# Editing a nanobody against a Streptomyces dehydratase

The target is a putative pterin-4-alpha-carbinolamine dehydratase from Streptomyces solincola.

Target sequence: MGTLAADEVRHRLETMPGWVSDGAGLSKVFRSESFDMSIDFVVAVAELCVEANHHPDLHVRDKRLVTVVFRTRRYGSVTAVDFDLARRVDALFHRMNAI

Starting nanobody (VHH): QVQLQESGGGLVQAGGSLRLSCAASGSISRFIFVGWYRQAPGKQRELVAHSFVVGATKYADSVKGRFTISRDNAKNTVYLQMNSLKPEDTAVYYCNALSIPPSSRLPDYWGQGTQVTVSS

Backbone model:
Amino acid sequence: MGTLAADEVRHRLETMPGWVSDGAGLSKVFRSESFDMSIDFVVAVAELCVEANHHPDLHVRDKRLVTVVFRTRRYGSVTAVDFDLARRVDALFHRMNAI
Amino acid sequence: QVQLQESGGGLVQAGGSLRLSCAASGSISRFIFVGWYRQAPGKQRELVAHSFVVGATKYADSVKGRFTISRDNAKNTVYLQMNSLKPEDTAVYYCNALSIPPSSRLPDYWGQGTQVTVSS
């Protein structure tokens, strides 16, 4: 798995509102309508990431705030897989909230 | 490879009730959500209700308080209880499910639809 150069990371982030990089990972805070929706979102993200064999940090706080963090700790840099999963998480959140 | 089959539609007078059923060929507990859409003649298909895997539900504003979605995992069936029906609820109702993708896609599954007609 290859890490991405800083310029490539910045370029990819241009099309991904709300995702931020600290150079070692990608993170975004999602605001759900309710605690129940937060839990359903966490479960859906977990299932997605288990299928991809790439495990995020997931934090639920204040009932409605879900933080999703992707990183590859061994090399301390963002990978193409991190971006692919982040885009899929966005699509998942959008689909779940399409009412 | 999932198949969804709706039933329970029909003709009903305004103020009446119907219960729609959607039988799934696979376990509905493995979908991110299952739910109902409807489409009236000449209109775009609209979301009616979703039931999510852990238990959250969402409803269109036009049906809140009148419609209730539920699921029976043992029967692989999702239901839509429709009370206080109005002529504007007349539409073809479709069962829908969003599965967890094997890699990079979130495929939707759709039923064939069941007609609901509410007369005044």

The site on the target is mostly helical, with acidic D40 and E47, basic R88 and R95, and nonpolar M37, A44, L92 and M96. The nanobody meets it mainly through its three binding loops, CDR1 to CDR3.

Numbering runs sequentially along each chain, not by an antibody scheme, and residues below belong to the binder unless marked as the target's. Every structure and outcome here is a model's prediction, not an experimental finding. Each mutant is built from and compared with the baseline, the best design so far.

## 1. F52->Y + S103->Q + D108->Y

What happens to predicted binding if we go with these edits?

Result: Predicted binding gets weaker. In the baseline, F52 in CDR2 rests against target M37, D40 and M96. In CDR3, S103 grazes target R88 and D108 forms a salt bridge with target R95. Tyrosine cannot supply that negative charge, but the mutant has no reliable modelled placement, so the cause stays open.

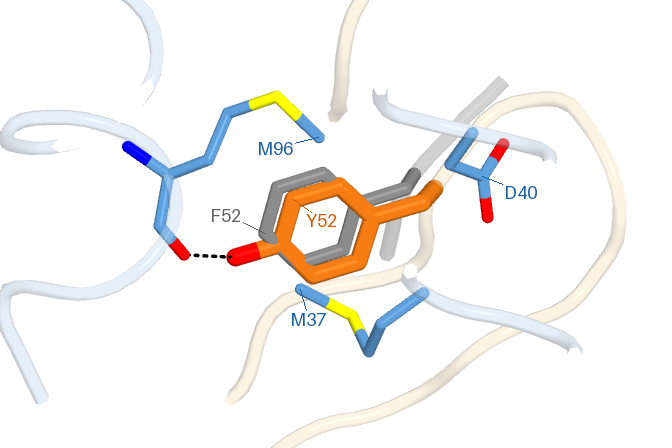
F52->Y beside target M37, D40 and M96, with the old side chain gray, the new one orange and target residues blue. These views use one predicted model apiece and draw its polar contacts as dashes; a bond that most other predictions lack is treated as absent in the text.

## 2. D108->S

Is this binder improved by D108->S?

Result: It appears not; predicted binding worsens. The model cannot place this mutant with confidence. Serine is short and neutral, so losing the CDR3 salt bridge to target R95 is a likely explanation.

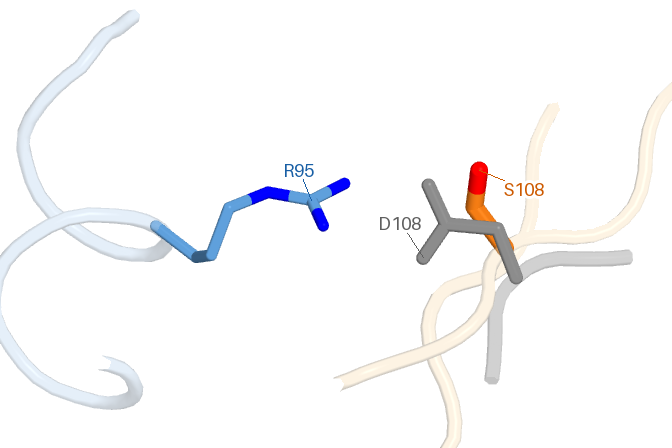
D108->S beside target R95.

## 3. V54->R

Would V54->R strengthen the binder's modelled grip?

Result: No, predicted binding stays roughly where it was. In CDR2, arginine gives up valine's contact with target V43 and gains a salt bridge to target D40. However, V53, G55 and A56 lose their backbone hydrogen bonds to that aspartate, which may cancel the gain. Valine stays.

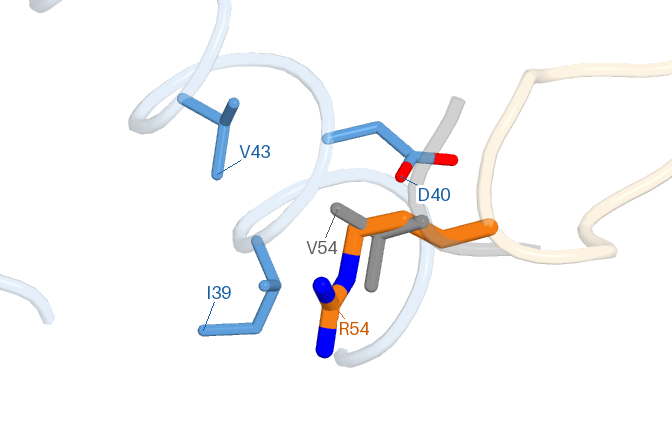
V54->R with target I39, D40 and V43.

## 4. I100->D + S104->F + L106->Y

Do these edits strengthen the binder's predicted hold?

Result: No, computed binding gets weaker. In the baseline's CDR3, I100 lies against target E47, S104 skims target R88 and L106 meets target L92. Aspartate may repel the glutamate, and the rings may crowd the site, but there is no dependable structure to check either idea.

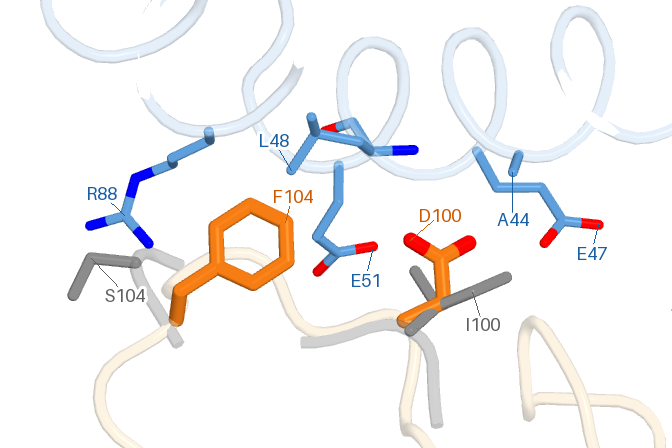
I100->D + S104->F with target A44, E47, L48, E51 and R88.

## 5. F33->L

Is the F33->L mutant likely to gain or lose affinity?

Result: Likely neither; predicted affinity holds. Leucine keeps this CDR1 position against target R95 and also reaches target M96, which I32 stops touching. R30 gains a salt bridge to target E47. The ring seems dispensable, but the edit is not carried forward.

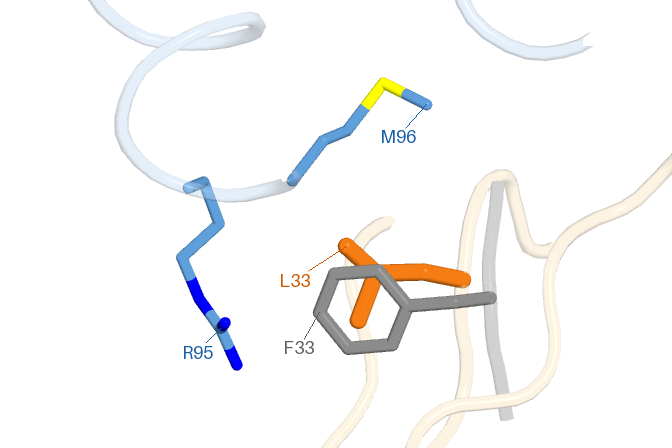
F33->L beside target R95 and M96.

## 6. H50->P

What happens to predicted binding with H50->P?

Result: It is expected to weaken. H50 in CDR2 only brushes target R95 and I99, and the mutant's placement is uncertain, so contacts do not explain the loss. Proline may distort the backbone leading into the loop.

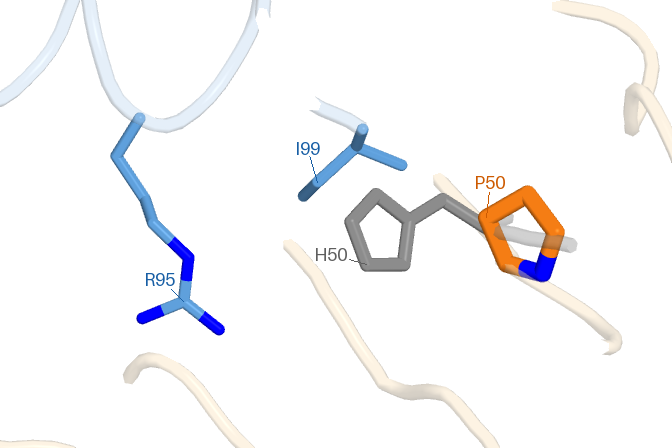
H50->P near target R95 and I99.

## 7. F33->T + L106->M + D108->Y

Is the binder improved by this combination?

Result: It appears not; modelled binding worsens. The edits replace F33 and D108, both partners of target R95, and L106, which meets target L92. No trustworthy complex emerges. Losing the acid at 108 fits mutant 2, though the other edits may contribute.

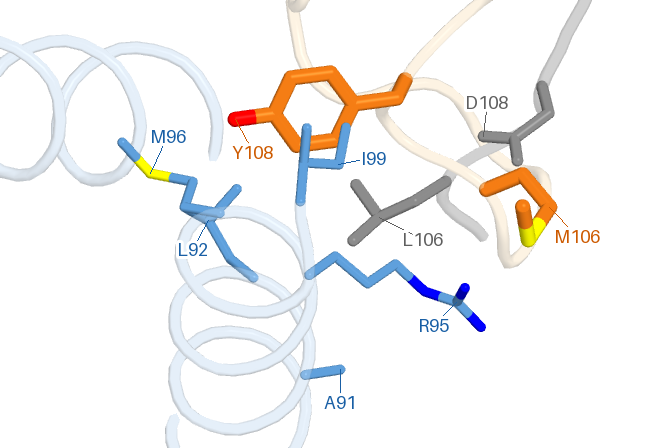
L106->M + D108->Y with target A91, L92, R95, M96 and I99.

## 8. V53->R

Would V53->R strengthen the binder's modelled grip?

Result: Yes, predicted binding strengthens greatly. This CDR2 position keeps its backbone hydrogen bond to target D40 and adds a salt bridge to target E47, while V54 loses contact with target I39. The long, positive side chain appears to reach another acid without disturbing the loop's hold on the first. This mutant becomes the baseline.

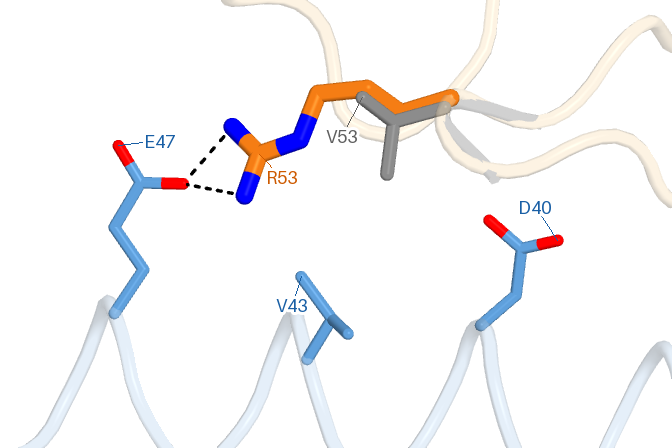
V53->R with target D40, V43 and E47.

## 9. P101->G

Does P101->G strengthen the binder's predicted hold?

Result: Yes, computed binding strengthens. Either residue only grazes target E51, but the CDR3 neighbors gain contacts. I100 now meets target E51, and S104 touches target L48 and hydrogen-bonds to its backbone. Elsewhere, I32 leaves target L92. Glycine's flexibility may let the loop settle against the helix. The edit joins the baseline.

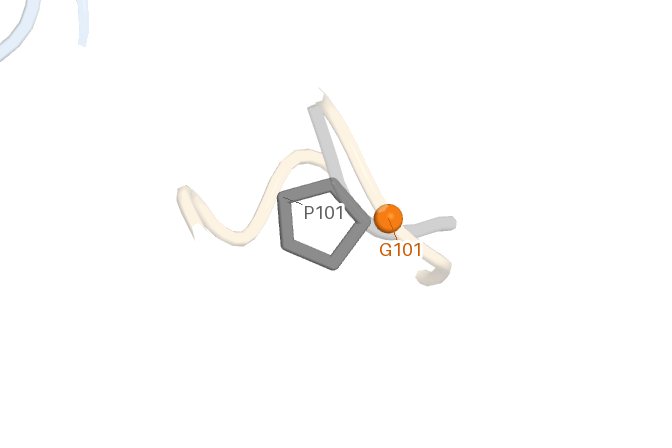
P101->G, with no target residue close enough to draw.

## 10. I32->V + S104->G + D108->E

Is this mutant likely to gain or lose affinity?

Result: It is predicted to gain affinity. V32 in CDR1 keeps target A44 and M96 and regains target L92. G104 gives up serine's contacts with target L48 and A52 but retains a backbone hydrogen bond to target R88. E108 preserves the salt bridge to target R95, and I100 adds target A44. Better nonpolar fit may be responsible, though no single edit can be credited. All three enter the baseline.

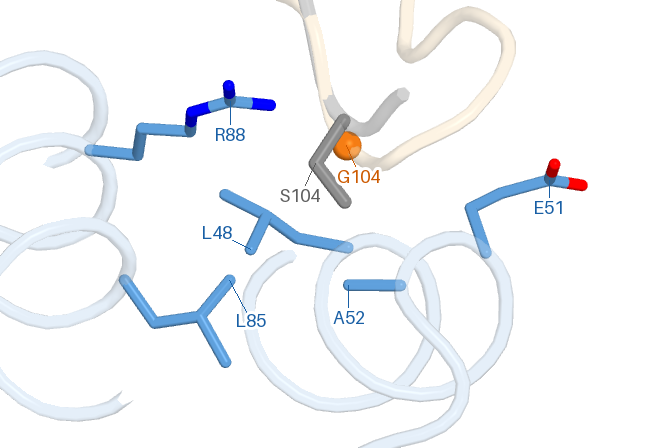
S104->G with target L48, E51, A52, L85 and R88.

## 11. G55->L + S103->G + E108->V

What happens to predicted binding if we make these edits?

Result: Predicted binding gets weaker. L55 in CDR2 adds contact with target D36 and I39, and G103 keeps the backbone hydrogen bond to target R88. V108 still touches target R95 but cannot form a salt bridge. That loss plausibly outweighs the added packing, although it is not tested alone here.

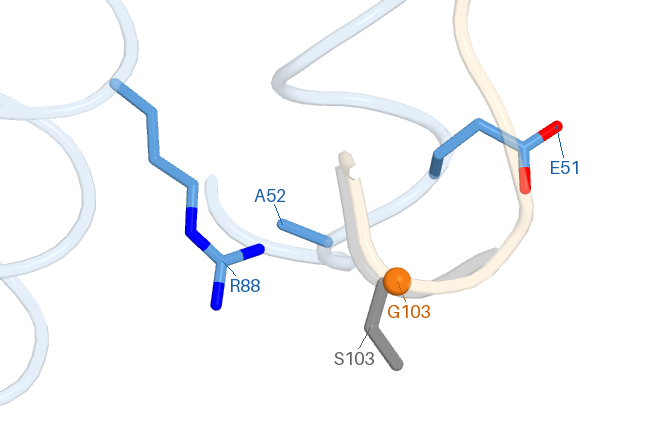
S103->G near target E51, A52 and R88.

## 12. R53->E + V54->N + R105->T

Is the binder improved by these edits?

Result: It appears not; predicted binding worsens. E53 puts a negative charge near target E47, where arginine makes a salt bridge. N54 loses valine's packing against target D40 and V43, while position 105 stays at the fringe of target R88. Repulsion and lost packing probably both contribute.

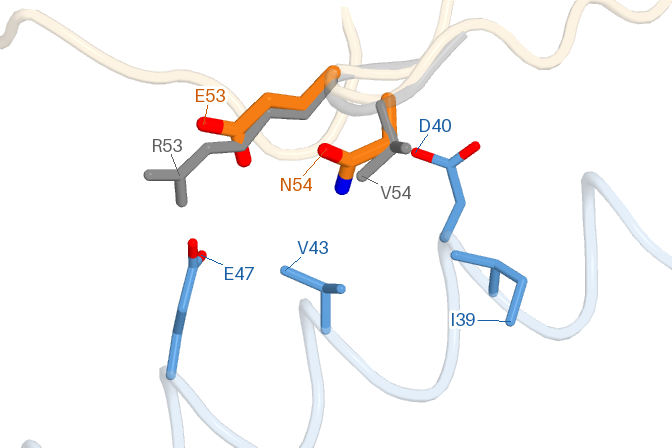
R53->E + V54->N with target I39, D40, V43 and E47.

## 13. V32->W + V54->Y + A56->N

Would these edits strengthen the binder's modelled grip?

Result: No, the predicted grip is far weaker. W32 trades target M96 for target R95, Y54 keeps valine's contacts, and N56 hydrogen-bonds to target D40 through its side chain instead of its backbone. R30 loses its salt bridge to target E47, F33 leaves target M96, and F52 leaves target D40. The larger side chains may together push their neighbors out of position.

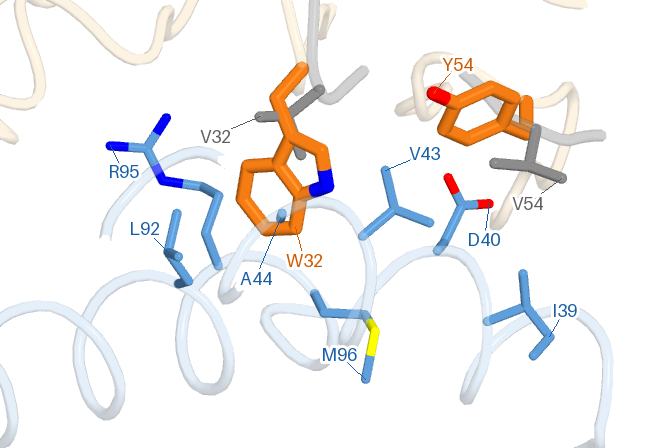
V32->W + V54->Y with target I39, D40, V43, A44, L92, R95 and M96.

## 14. T57->I

Does T57->I strengthen the binder's predicted hold?

Result: No, computed binding stays roughly where it was. Neither side chain makes lasting contact with the target from this CDR2 position, which probably explains the indifference. K58 gains hydrogen bonds to the backbone of target N97 and A98 without evident benefit. The baseline keeps threonine.

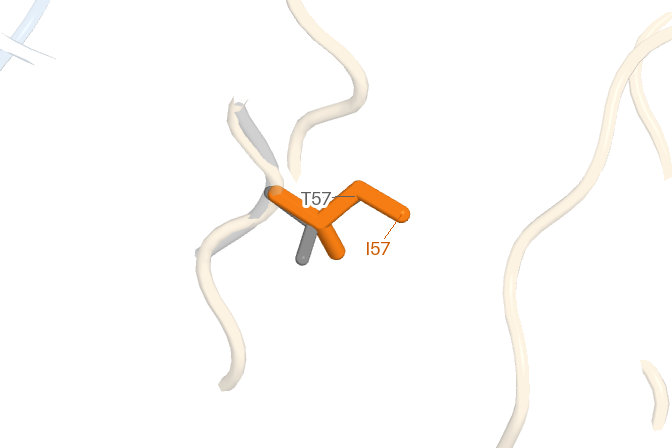
T57->I, with no target residue near enough to show.

## 15. L106->Q

Is the L106->Q mutant likely to gain or lose affinity?

Result: Likely neither; predicted affinity holds. Glutamine keeps this CDR3 position against target L92 and exchanges contact with target A91 for a hydrogen bond to the backbone of target R88. N96 gains a hydrogen bond to target R95, while I100 leaves target A44. The trades seem to balance, and leucine stays.

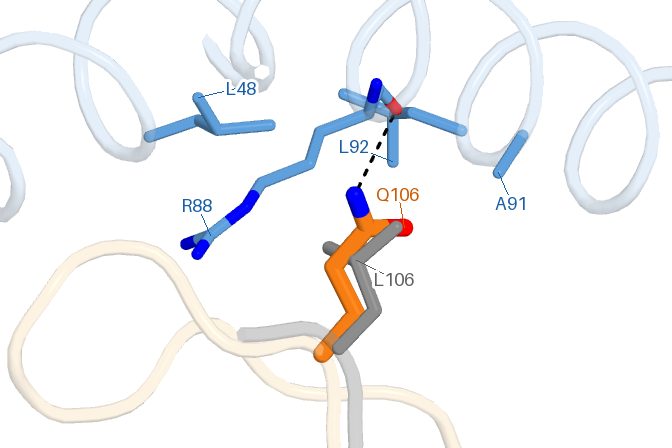
L106->Q with target L48, R88, A91 and L92.

## 16. R53->V + V54->T + P102->G

What happens to predicted binding with this combination?

Result: It is expected to weaken sharply. Target E47 loses its salt bridges to both R53 and R30, and positions 53 and 55 lose backbone hydrogen bonds to target D40. T54 adds a hydrogen bond to that aspartate, while position 102 still only skims target E51. Given mutant 8, removing the arginine is the likeliest cause.

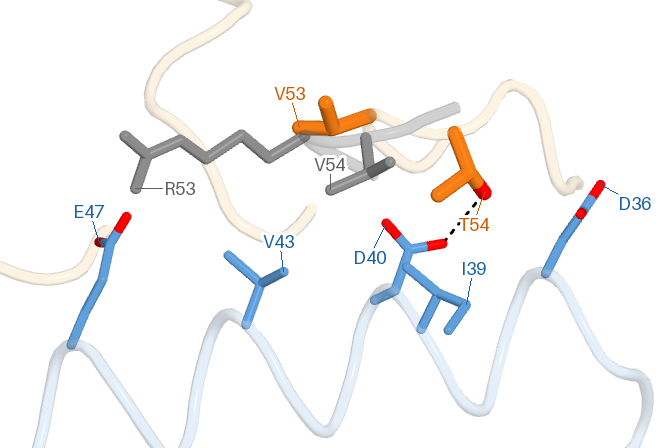
R53->V + V54->T with target D36, I39, D40, V43 and E47.

## 17. R53->F + A56->W + G101->K

Is the binder improved by this set of edits?

Result: It appears not; modelled binding is far worse. F53 keeps the backbone hydrogen bond to target D40, but neither it nor R30 pairs with target E47. W56 adds packing against target D40 and M96, while F33 leaves target M96 and F52 leaves target M37. K101 hardly reaches target E51. Lost charge pairing and crowding may both matter.

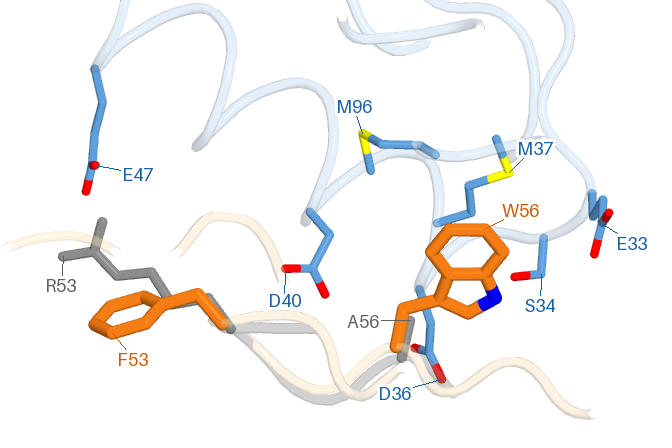
R53->F + A56->W with target E33, S34, D36, M37, D40, E47 and M96.

## 18. F52->V

Would F52->V strengthen the binder's modelled grip?

Result: No, it greatly weakens the predicted grip. Valine still touches target M37, D40 and M96, but V32 and F33 lose target M96, and R53 loses its backbone hydrogen bond to target D40. New contacts from H50 and K58 to target I99 do not compensate. The ring probably fills space that valine cannot, keeping its neighbors seated.

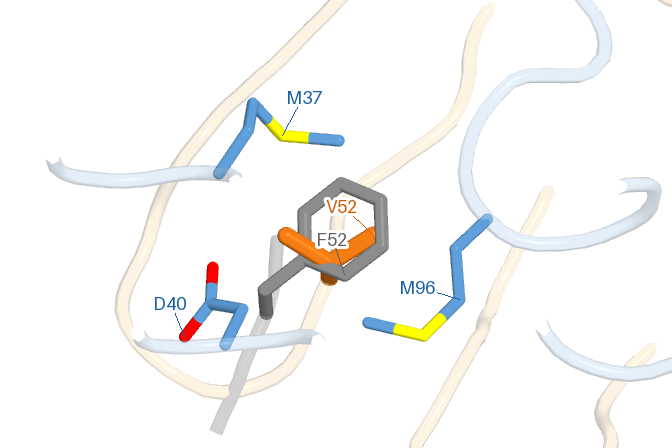
F52->V beside target M37, D40 and M96.

## The best design

Mutant 10 is the best overall, with a confidently modelled interface and far better predicted binding than the start. It carries I32->V + V53->R + P101->G + S104->G + D108->E.

Final sequence: QVQLQESGGGLVQAGGSLRLSCAASGSISRFVFVGWYRQAPGKQRELVAHSFRVGATKYADSVKGRFTISRDNAKNTVYLQMNSLKPEDTAVYYCNALSIGPSGRLPEYWGQGTQVTVSS

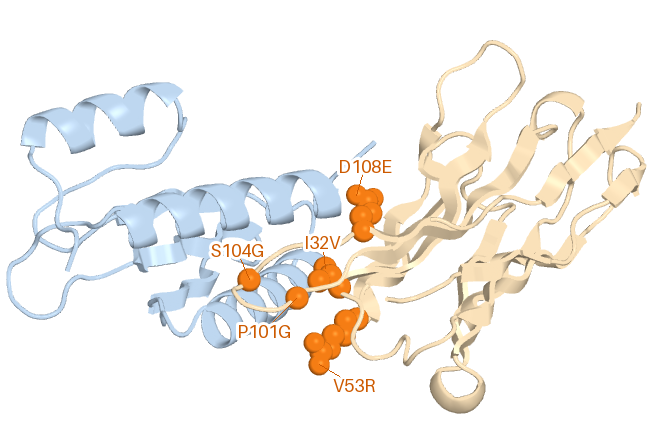
The final complex, with the target pale blue, the binder pale orange and side chains that differ from the start as orange spheres.

## What this target wants

The predictions favor complementary charges on both sides of the site: arginine at 53, joined by R30, for target E47, and an acid at 108 for target R95. Between them, they favor phenylalanine at 52 and nonpolar residues at 32 and 33 around target M96.

In CDR2, the favored design keeps V54, G55 and A56 small, with backbone hydrogen bonds from 53 through 56 to target D40. In CDR3, it has glycine at 101, I100 against the helix, and the backbone of 103 and 104 bonded to target R88. Leucine at 33, arginine at 54, isoleucine at 57 and glutamine at 106 are tolerated without predicted gain.

The predictions argue against removing the charge at 53 or 108, shrinking F52 to valine, or placing proline at 50. Bulky residues at 32 and 56 also look unfavorable, though that evidence comes only from combined edits.